Target: outer membrane protein from Catalinimonas alkaloidigena, possibly one domain of it: MAQTQGSTKPMKFGYTNVSYILSVMPESKQIESELGTYSRQLENQLKAKAEDFQSRVENYERGQTTMTAEARANTERELQQMQTQIQQFQQEAENNLQKKQMSLLEPVTEKISKAIRSVAEENGYTYIFNSDAGLGTTQILLHAPDEDNVTNLVLKKLGVQPPANATGASK
Starting binder, a 77-residue minibinder: GSDDDDDDDSAFGNLFLILQAFRARVFIIILILIAERRGDKKLKKKFEEFEKELDDVKNLKEFKKFMKKFEKFMKKL

Predicted structure:
């Protein structure tokens, strides 16, 4: 009885799963292909550097007993420098791969975000929650009624067909 | 009970796999370098076997199994 004189409109809550929407968008296959190609390019470059290093260590091990102390010290320094450079390349490659992923995802996540806003405005939702965080790795929404799931509305707004075997909205 | 979606190989799962497999591979490559410098040929060979095994990982489910096996081996060191 206490809830009397509000001028507030009733709240209407919806939810969707942004990572699922992303996964069924046609852009996701292109992003996967581009990121996979870039990742393999970086892996191949690192592997080539590592194989060169291993070959030089093996050559050193075979020949070190016939080397002067000065030549051994020089070779040890060069091998340490190579190892350091390889570790630096690995760190830069990880950073570059993450930057590439973010760059590829940004326009698609913006497209999804705009579609969610349109669904909210057109259907009177006060809030629309994402059921997951961290690109789908962490569940946030533990329970909600099925009728509050706006995923199919968002997919319709995006012009995207869900997979035929889904038979309806997915979480 | 257990949902069939737990094994879903969605495009989003594949993007996550690309990053995680890359991190695992480069970590193993660094371990190979360390084993080479220590002269530990047995350990180097073990890490090379893991690197080759990673080449056959095609989805997130297989990656999780691979990482369990690799982490179990690392605990023995």
């Amino acid at each position: 009885m206490a809830q009397t004189q509000g001028s507030t409109k009733p709240m209407k809550f919806g939810y969707t799963n942004v990572s699922y929407i992303l996964s069924v968008m046609p852009e996701s296959k292109q992003i996967e292909s581009e990121l996979g190609t870039y990742s393999r390019q970086l892996e191949n470059q690192l592997k080539a550097k590592a194989e060169d290093f291993q070959s030089r260590v093996e050559n050193y091990e075979r020949g070190q007993t016939t080397m002067t102390a000065e030549a051994r010290a020089n070779t040890e320094r060069e091998l340490q420098q190579m190892q350091t450079q390889i570790q630096q390349f690995q760190q830069e490659a990880e950073n570059n791969l993450q930057k590439k992923q973010m760059s590829l995802l940004e326009p698609v996540t913006e497209k999804i975000s705009k579609a969610i806003r349109s669904v909210a405005e057109e259907n009177g939702y006060t809030y629309i929650f994402n059921s997951d965080a961290g690109l789908g790795t962490t569940q946030i929404l533990l329970h909600a009624p099925d009728e509050d799931n706006v995923t199919n509305l968002v997919l319709k707004k995006l012009g995207v067909q869900p997979p035929a075997n889904a038979t309806g909205a997915s979480k | 009970g257990s949902d069939d979606d737990d094994d879903d190989d969605s495009a989003f799962g594949n993007l996550f796999l690309i990053l995680q497999a890359f991190r695992a591979r480069v970590f193993i490559i660094i371990l190979i370098l360390i084993a080479e410098r220590r002269g530990d040929k047995k350990l180097k060979k073990k890490f090379e076997e893991f690197e080759k095994e990673l080449d056959d990982v095609k989805n997130l489910k297989e990656f999780k199994k691979f990482m369990k096996k690799f982490e179990k081996f690392m605990k023995k060191l």

Everything below is computed, the structures as well as the outcomes: each effect on binding is a call based on how a structure prediction model rates the interface, and nothing has been measured.

### Candidate 1: F22M + R25L + I29L + I32L

All four replacements sit on the binder's helix 2. Phe22 lies against the target's Leu42, Glu43, Ala93, Glu94 and Leu97. Arg25 forms a salt bridge with the target's Glu43, Ile29 rests on Leu46, and Ile32 only grazes Gln54.

This candidate ranks far worse, so the starting design stays the current lead. The model no longer settles on a believable placement for the binder, which leaves no new contacts to read. Losing the positive charge opposite Glu43 is a likely contributor, but four changes at once can't be separated.

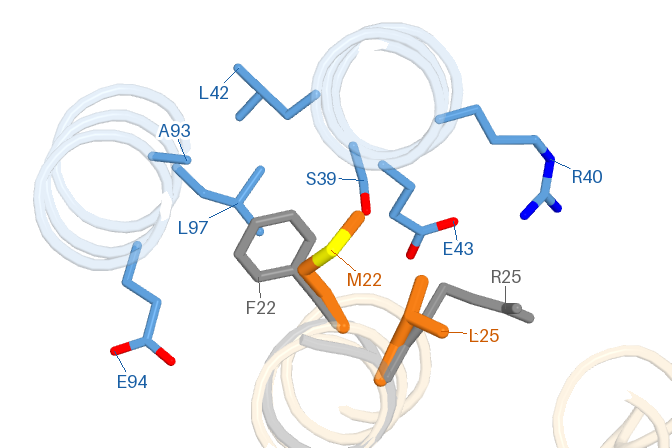
F22M and R25L near the target's Leu42, Glu43, Ala93, Glu94 and Leu97, with old side chains gray, new ones orange and target residues blue. Only one of the repeated predictions is pictured each time, with dashes for its possible hydrogen bonds; the description keeps to bonds found in a majority of the models.

### Candidate 2: A11I + I18T + R23N + E36Y

These replacements are spread along helix 2. Ala11 makes slight contact with the target's Ser23. Ile18 sits on Glu32, Leu35 and Gly36, and Arg23 lies along Glu94. Glu36 touches Gln54 and Val57, with the target's like-charged Glu58 and Glu61 nearby.

Again the result ranks far worse, and the current lead is unchanged. The docked arrangement is lost, so the new side chains can't be judged one by one. Thr18 is smaller and more polar than isoleucine, which may weaken the greasy contact with Leu35, though the other three changes could matter as much.

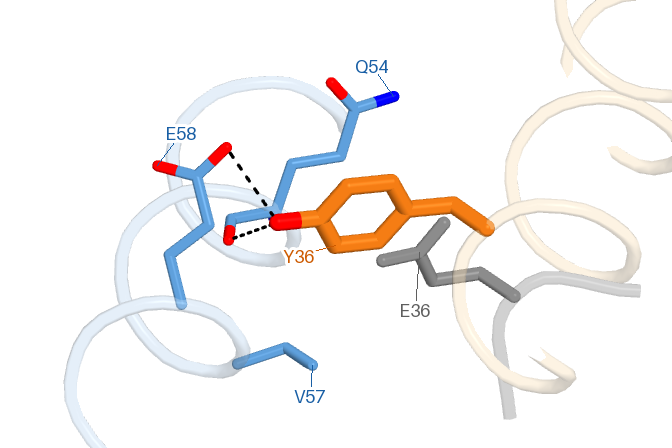
E36Y beside the target's Gln54, Val57 and Glu58.

### Candidate 3: F12N + N14Y + E36H + K44Y

Near the start of helix 2, Phe12 covers the target's Ser19, Leu22 and Leu135, while Asn14 hydrogen-bonds to Glu32. Glu36 is as described above. Lys44, on helix 3, has a hydrogen bond to Gln54 and a salt bridge with Glu58.

The set ranks worse, and the current lead stands. Asn12 keeps only faint contact with Ser19 and Leu135, and Tyr14 still rests on Glu32 but without the hydrogen bond. His36 gains a hydrogen bond to Gln54, while Tyr44 has no lasting contact. The missing positive charge opposite Glu58 probably hurts, although the blame can't be pinned on position 44 alone.

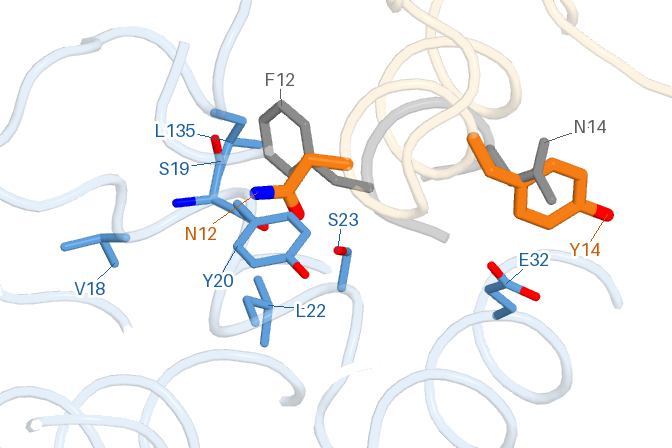
F12N and N14Y near the target's Ser19, Leu22, Ser23, Glu32 and Leu135.

### Candidate 4: D3E

Asp3 belongs to the acidic stretch at the binder's front end and has no steady contact with the target.

The candidate ranks level with the current lead, which is kept. Glu3 doesn't reach the target either. Swapping one acidic residue for another, away from the interface, would be expected to change little.

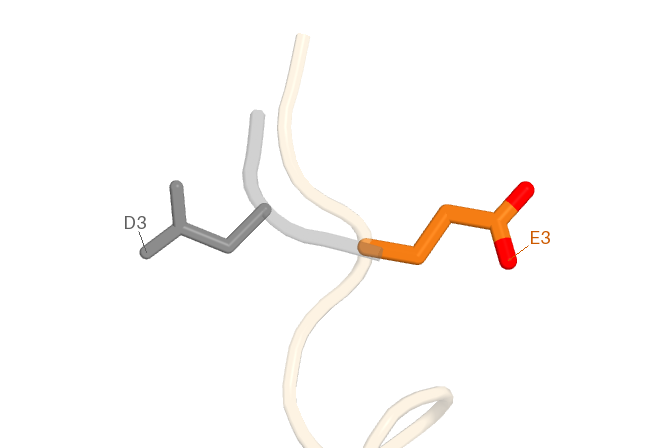
D3E, with no target residue close enough to be drawn.

### Candidate 5: I29V + E36Y + R37D + K44H

Ile29 rests on the target's Leu46, and Glu36 sits by Gln54 and Val57. Arg37 lies on Phe53 and forms a salt bridge with Glu76. Lys44 pairs with Glu58 and hydrogen-bonds to Gln54.

This one ranks far worse, leaving the current lead in place. No trustworthy pose survives, so there are no replacement contacts to describe. R37D puts a negative charge where a positive one faced Glu76, a plausible source of repulsion, but it comes bundled with three other changes.

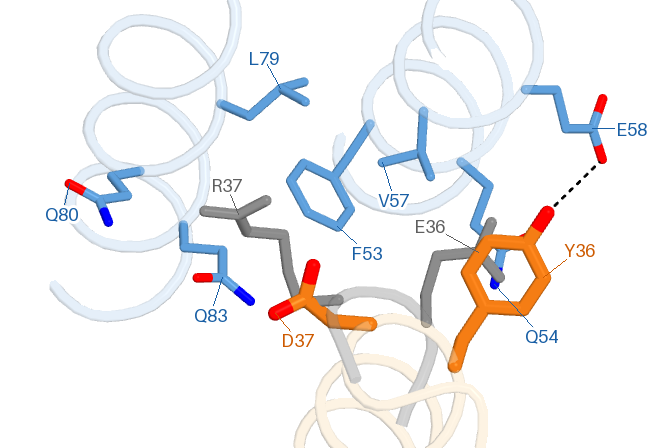
E36Y and R37D near the target's Phe53, Gln54, Val57, Glu58 and Gln83.

### Candidate 6: L15F

Leu15, on helix 2, sits against the target's Ile31 and Glu32.

Tested alone, the replacement ranks about even with the current lead and isn't carried forward. Phe15 reaches further, touching Leu22, Ile31, Glu32, Leu35 and Leu105. The larger ring explains the wider reach, but the contacts don't show why that brings no predicted gain.

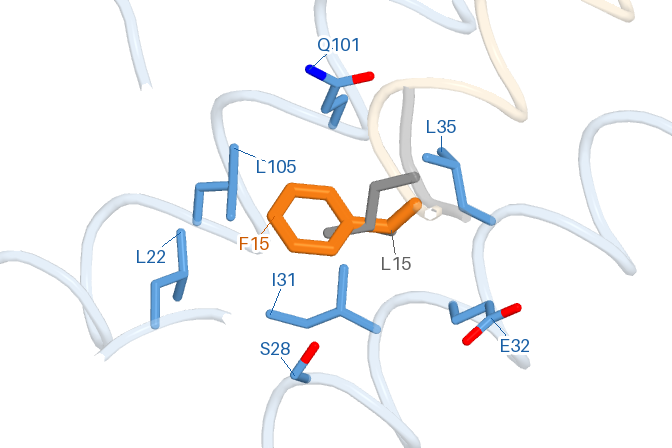
L15F among the target's Leu22, Ile31, Glu32, Leu35 and Leu105.

### Candidate 7: F12W

Phe12 is back under test, this time by itself. It covers the target's Ser19, Leu22 and Leu135.

There is no real difference in rank, so the current lead keeps its phenylalanine. Trp12 holds on to Leu22 and Leu135, drops Ser19 and picks up Leu105. Both side chains are large and aromatic, which likely makes them near equivalents here.

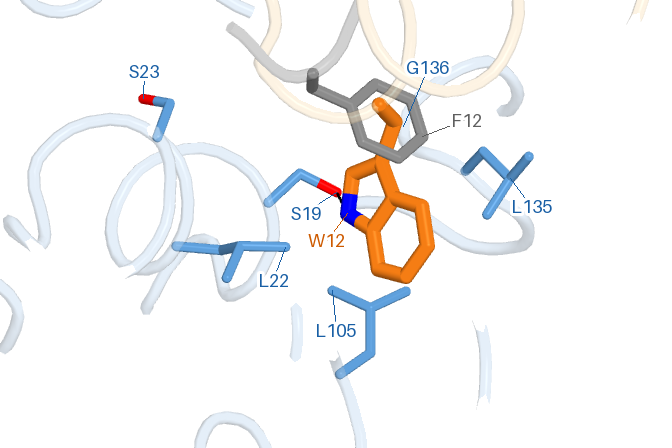
F12W near the target's Ser19, Leu22, Leu105 and Leu135.

### Candidate 8: E36M

Glu36 sits toward the end of helix 2, touching the target's Gln54 and Val57, with the acidic Glu58 and Glu61 close by.

This candidate ranks better and becomes the current lead, so Met36 is carried forward. Met36 keeps Gln54 and Val57 and now also lies against Glu58, while the binder's Leu33 gains contact with Gln54. As this is a lone change, the improvement belongs to it. The likely reason is relief from crowding a negative charge against the target's own acids.

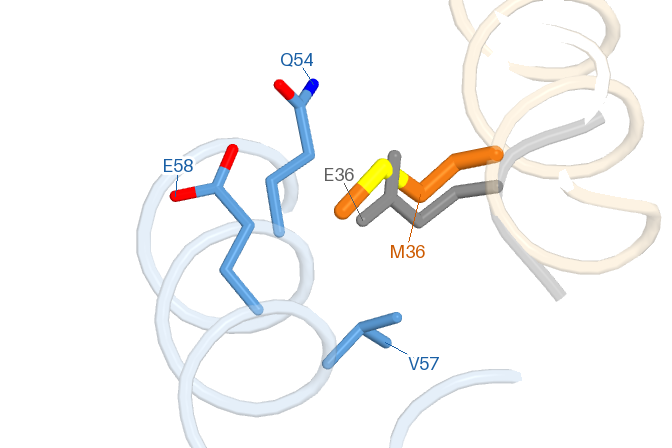
E36M beside the target's Gln54, Val57 and Glu58.

### Candidate 9: F22V + E51Q

Phe22 fills a spot lined by the target's Leu42, Glu43, Ala93, Glu94 and Leu97. Glu51, on helix 3, forms a salt bridge with the target's Lys47.

The pair ranks far worse, and the current lead holds. The predicted docking falls apart, so neither new residue has contacts to report. Valine is much smaller than phenylalanine and may leave that spot underfilled, though the lost charge at position 51 could share the blame.

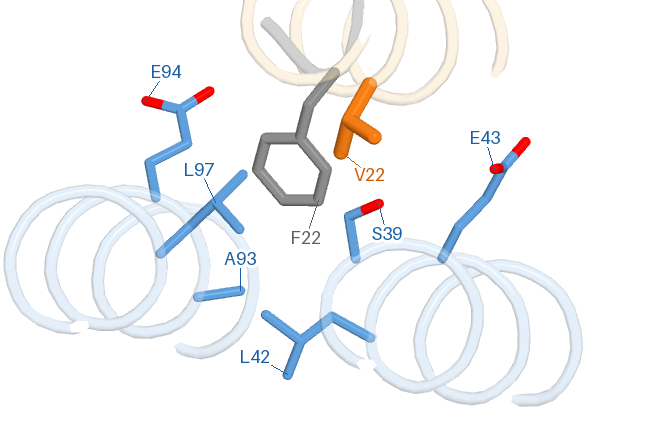
F22V near the target's Leu42, Glu43, Ala93, Glu94 and Leu97.

### Candidate 10: D8S + L17F + M36E + E71D

Met36 touches the target's Gln54, Val57 and Glu58, and M36E restores the original residue. Asp8, Leu17 and Glu71 have no steady contact with the target.

The combination ranks worse, so Met36 stays in the current lead. Glu36 returns to Gln54 and Val57, again near Glu58 and Glu61, while the other three new residues still don't touch the target. Renewed like-charge crowding fits the drop and agrees with candidate 8, but the accompanying changes leave some doubt.

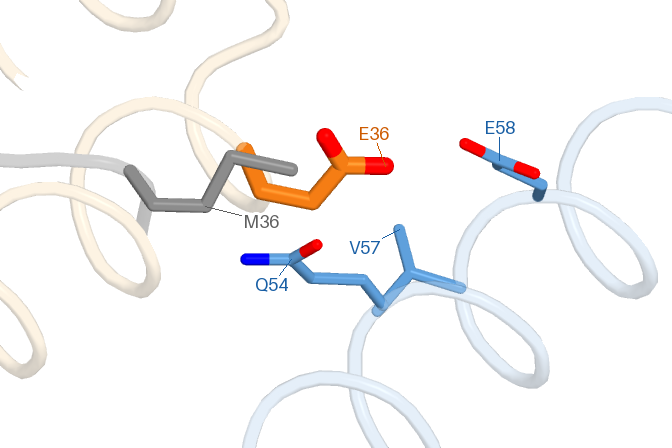
M36E beside the target's Gln54, Val57 and Glu58.

### Candidate 11: R23H

Arg23, on helix 2, lies along the target's Glu94.

The replacement ranks about the same, and the current lead keeps Arg23. His23 forms a hydrogen bond to Glu94, while the binder's Phe12 loses its touch on Gly136. A polar partner for Glu94 remains, which may be why so little changes.

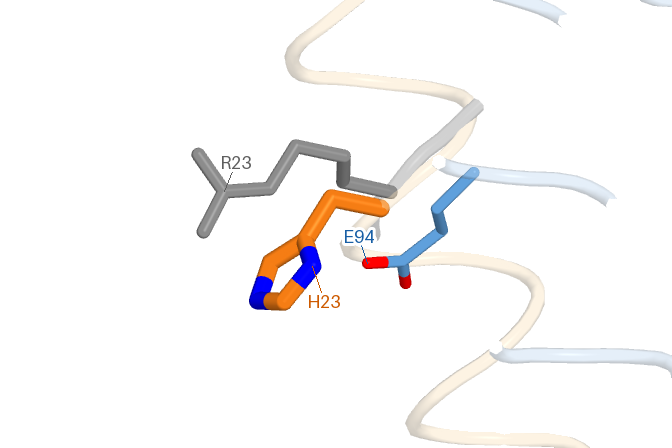
R23H beside the target's Glu94.

### Candidate 12: L33E + E51R

Leu33, on helix 2, is surrounded by the target's Ala50, Phe53, Gln54 and Ile86. Glu51 has its salt bridge with Lys47.

Together the two replacements rank far worse, and the current lead is retained. Here the pose remains readable. Glu33 touches only Phe53, and Arg51 pairs with the target's Glu43 while sitting close to the like-charged Lys47. A charged side chain suits the greasy surroundings of position 33 poorly, which is the likeliest problem, though Arg51 isn't cleared.

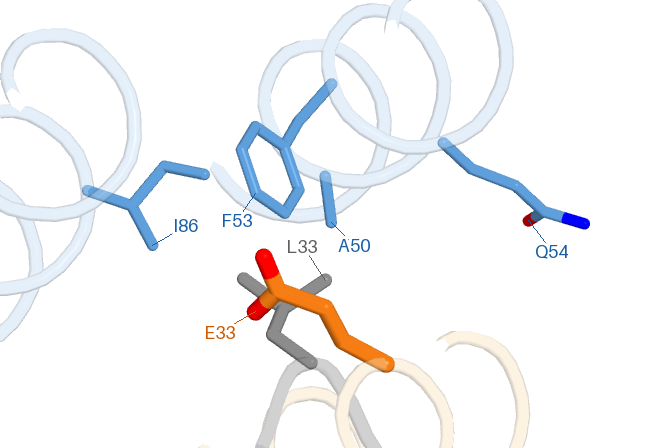
L33E near the target's Ala50, Phe53, Gln54 and Ile86.

### Candidate 13: R23K + L33I

The same Leu33 is replaced again, alongside Arg23, which lies on the target's Glu94.

This pair ranks better and becomes the current lead, carrying Lys23 and Ile33 forward. Ile33 keeps Ala50, Phe53 and Ile86 and exchanges Gln54 for Gln83. Lys23 has only a light touch on Glu94. Both replacements preserve the character of the original, one positive and one greasy, but the contacts don't reveal where the gain comes from.

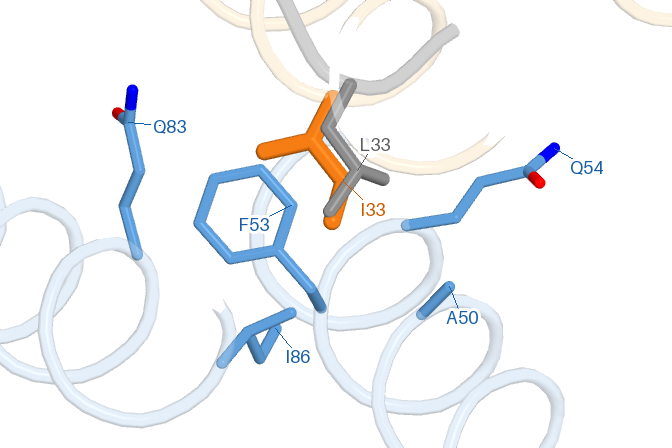
L33I near the target's Ala50, Phe53, Gln54, Gln83 and Ile86.

### Candidate 14: F22W + K23Y

Phe22 still occupies the spot between the target's Leu42, Glu43, Ala93, Glu94 and Leu97, and its neighbor Lys23 lightly touches Glu94.

The double replacement ranks far worse, so the current lead carries on. The model can't place this binder with any assurance. Tryptophan is bulkier than phenylalanine and may not fit the space, but Tyr23 arrives with it and can't be ruled out.

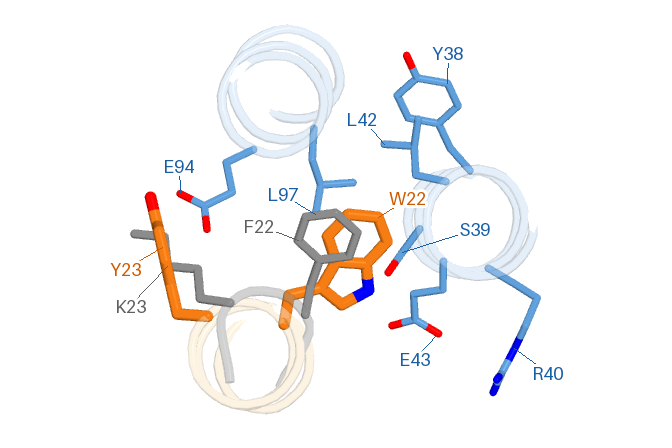
F22W and K23Y near the target's Leu42, Glu43, Glu94 and Leu97.

### Candidate 15: I18P + R25H + R37K

Ile18 rests on the target's Leu35 and Gly36 from within helix 2. Arg25 has its salt bridge with Glu43, and Arg37 has one with Glu76.

The trio ranks far worse, with no change to the current lead. Pro18 still touches Leu35 and Gly36. His25 stays against Glu43 without the salt bridge, and Lys37 swaps its salt bridge for a hydrogen bond to Gln83. Proline generally disrupts helices, which may matter most, but the two lost salt bridges are also candidates for blame.

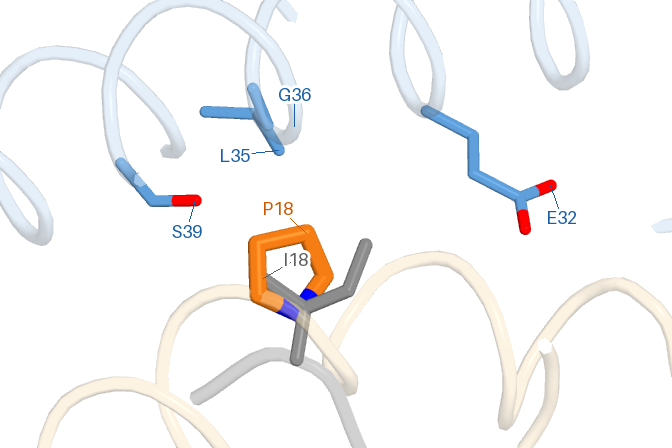
I18P near the target's Glu32, Leu35, Gly36 and Ser39.

### Candidate 16: D9K + A11L + I34T

Ala11, at the start of helix 2, touches the target's Ser23. Ile34 brushes Gln83, and Asp9 has no steady contact.

This set ranks better and is the new current lead, with all three replacements kept. Leu11 covers Leu22, Ser23, Ser28 and Ile31, and its backbone hydrogen-bonds to Ser23. Lys9 still touches nothing and Thr34 still only brushes Gln83. The larger greasy side chain at position 11 is the likely source of the gain, though the grouping prevents certainty.

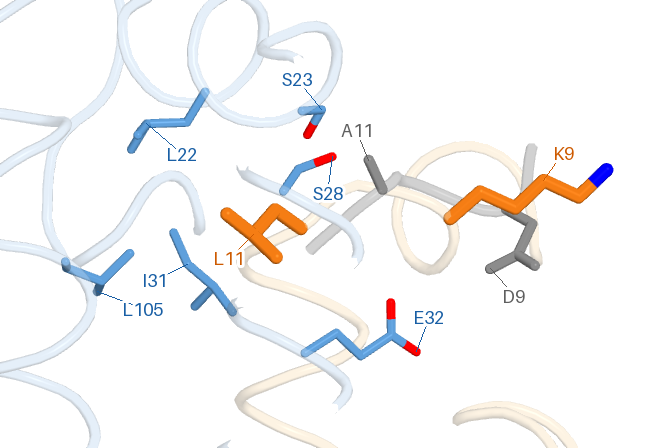
A11L and D9K near the target's Leu22, Ser23, Ser28 and Ile31.

### Candidate 17: D7L + F12E + N14K + V26A

Phe12 covers the target's Ser19, Leu22, Leu105 and Leu135. Asn14 hydrogen-bonds to Glu32, Val26 sits on Leu46 and Gln90, and Asp7 touches nothing.

The group ranks better and takes over as the current lead, with all four replacements kept. Glu12's side chain hydrogen-bonds to Ser19 and to the backbone of Leu135. Lys14 rests on Glu32, Leu7 reaches Leu135, and Ala26 keeps only Gln90. Glu12's hydrogen bonds may repay the lost greasy contact, something Asn12 didn't achieve in candidate 3, but the share of each change is unknown.

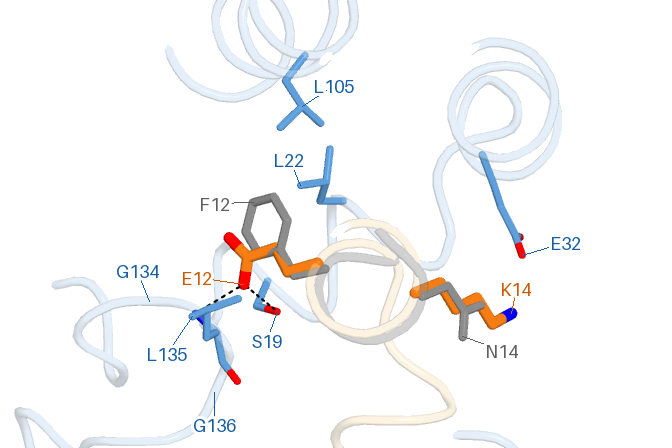
F12E and N14K near the target's Ser19, Leu22, Glu32, Leu105 and Leu135.

### The overall best

Candidate 17 is the best design overall, and it ranks far better than the starting binder. Its sequence: GSDDDDLDKSLEGKLFLILQAFKARAFIIILIITAMRRGDKKLKKKFEEFEKELDDVKNLKEFKKFMKKFEKFMKKL

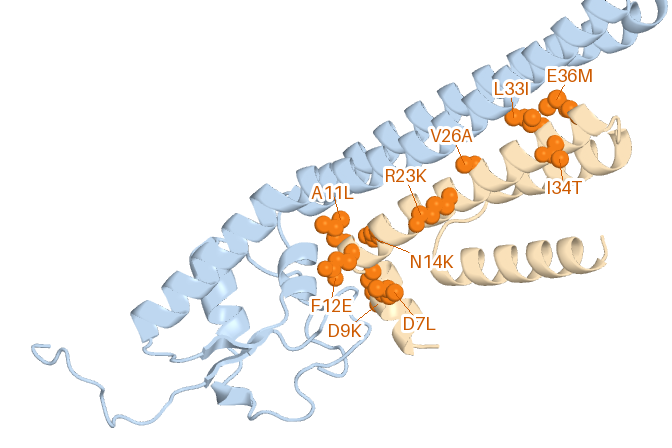
The whole final complex, with the target pale blue, the binder pale orange and the side chains that differ from the start shown as orange spheres.

### What this target wants from a binder

The predictions favor a mostly greasy helix 2 with charges placed to match the target's. Position 36 gives the clearest lesson: methionine alone improves on glutamate, so avoid a negative charge near the target's Glu58 and Glu61. Tyrosine and histidine appeared there only in losing groups.

Keep Phe22 against Leu42, Ala93 and Leu97, since methionine, valine and tryptophan all fell in groups that ranked far worse. Position 33 wants a greasy side chain facing Ala50, Phe53 and Ile86. Isoleucine came with a gain, glutamate with a large loss. Ile18 and Ile29 are also safest left alone, though neither was tested singly.

For charge, the predictions favor Arg25 opposite Glu43, Arg37 opposite Glu76 and Glu51 opposite Lys47. Every group that altered one of them ranked far worse, but none isolates its effect. Position 23, beside Glu94, is more forgiving: histidine alone is neutral, and lysine sits in the best design.

At the front of helix 2, leucine at position 11 looks useful, although isoleucine there sat in a losing group. Position 12 accepts phenylalanine or tryptophan equally, and glutamate works within the final combination. Lysine at 14 suits Glu32 by charge, with its own contribution unproven. Finally, extra contact isn't a gain in itself, as phenylalanine at position 15 shows.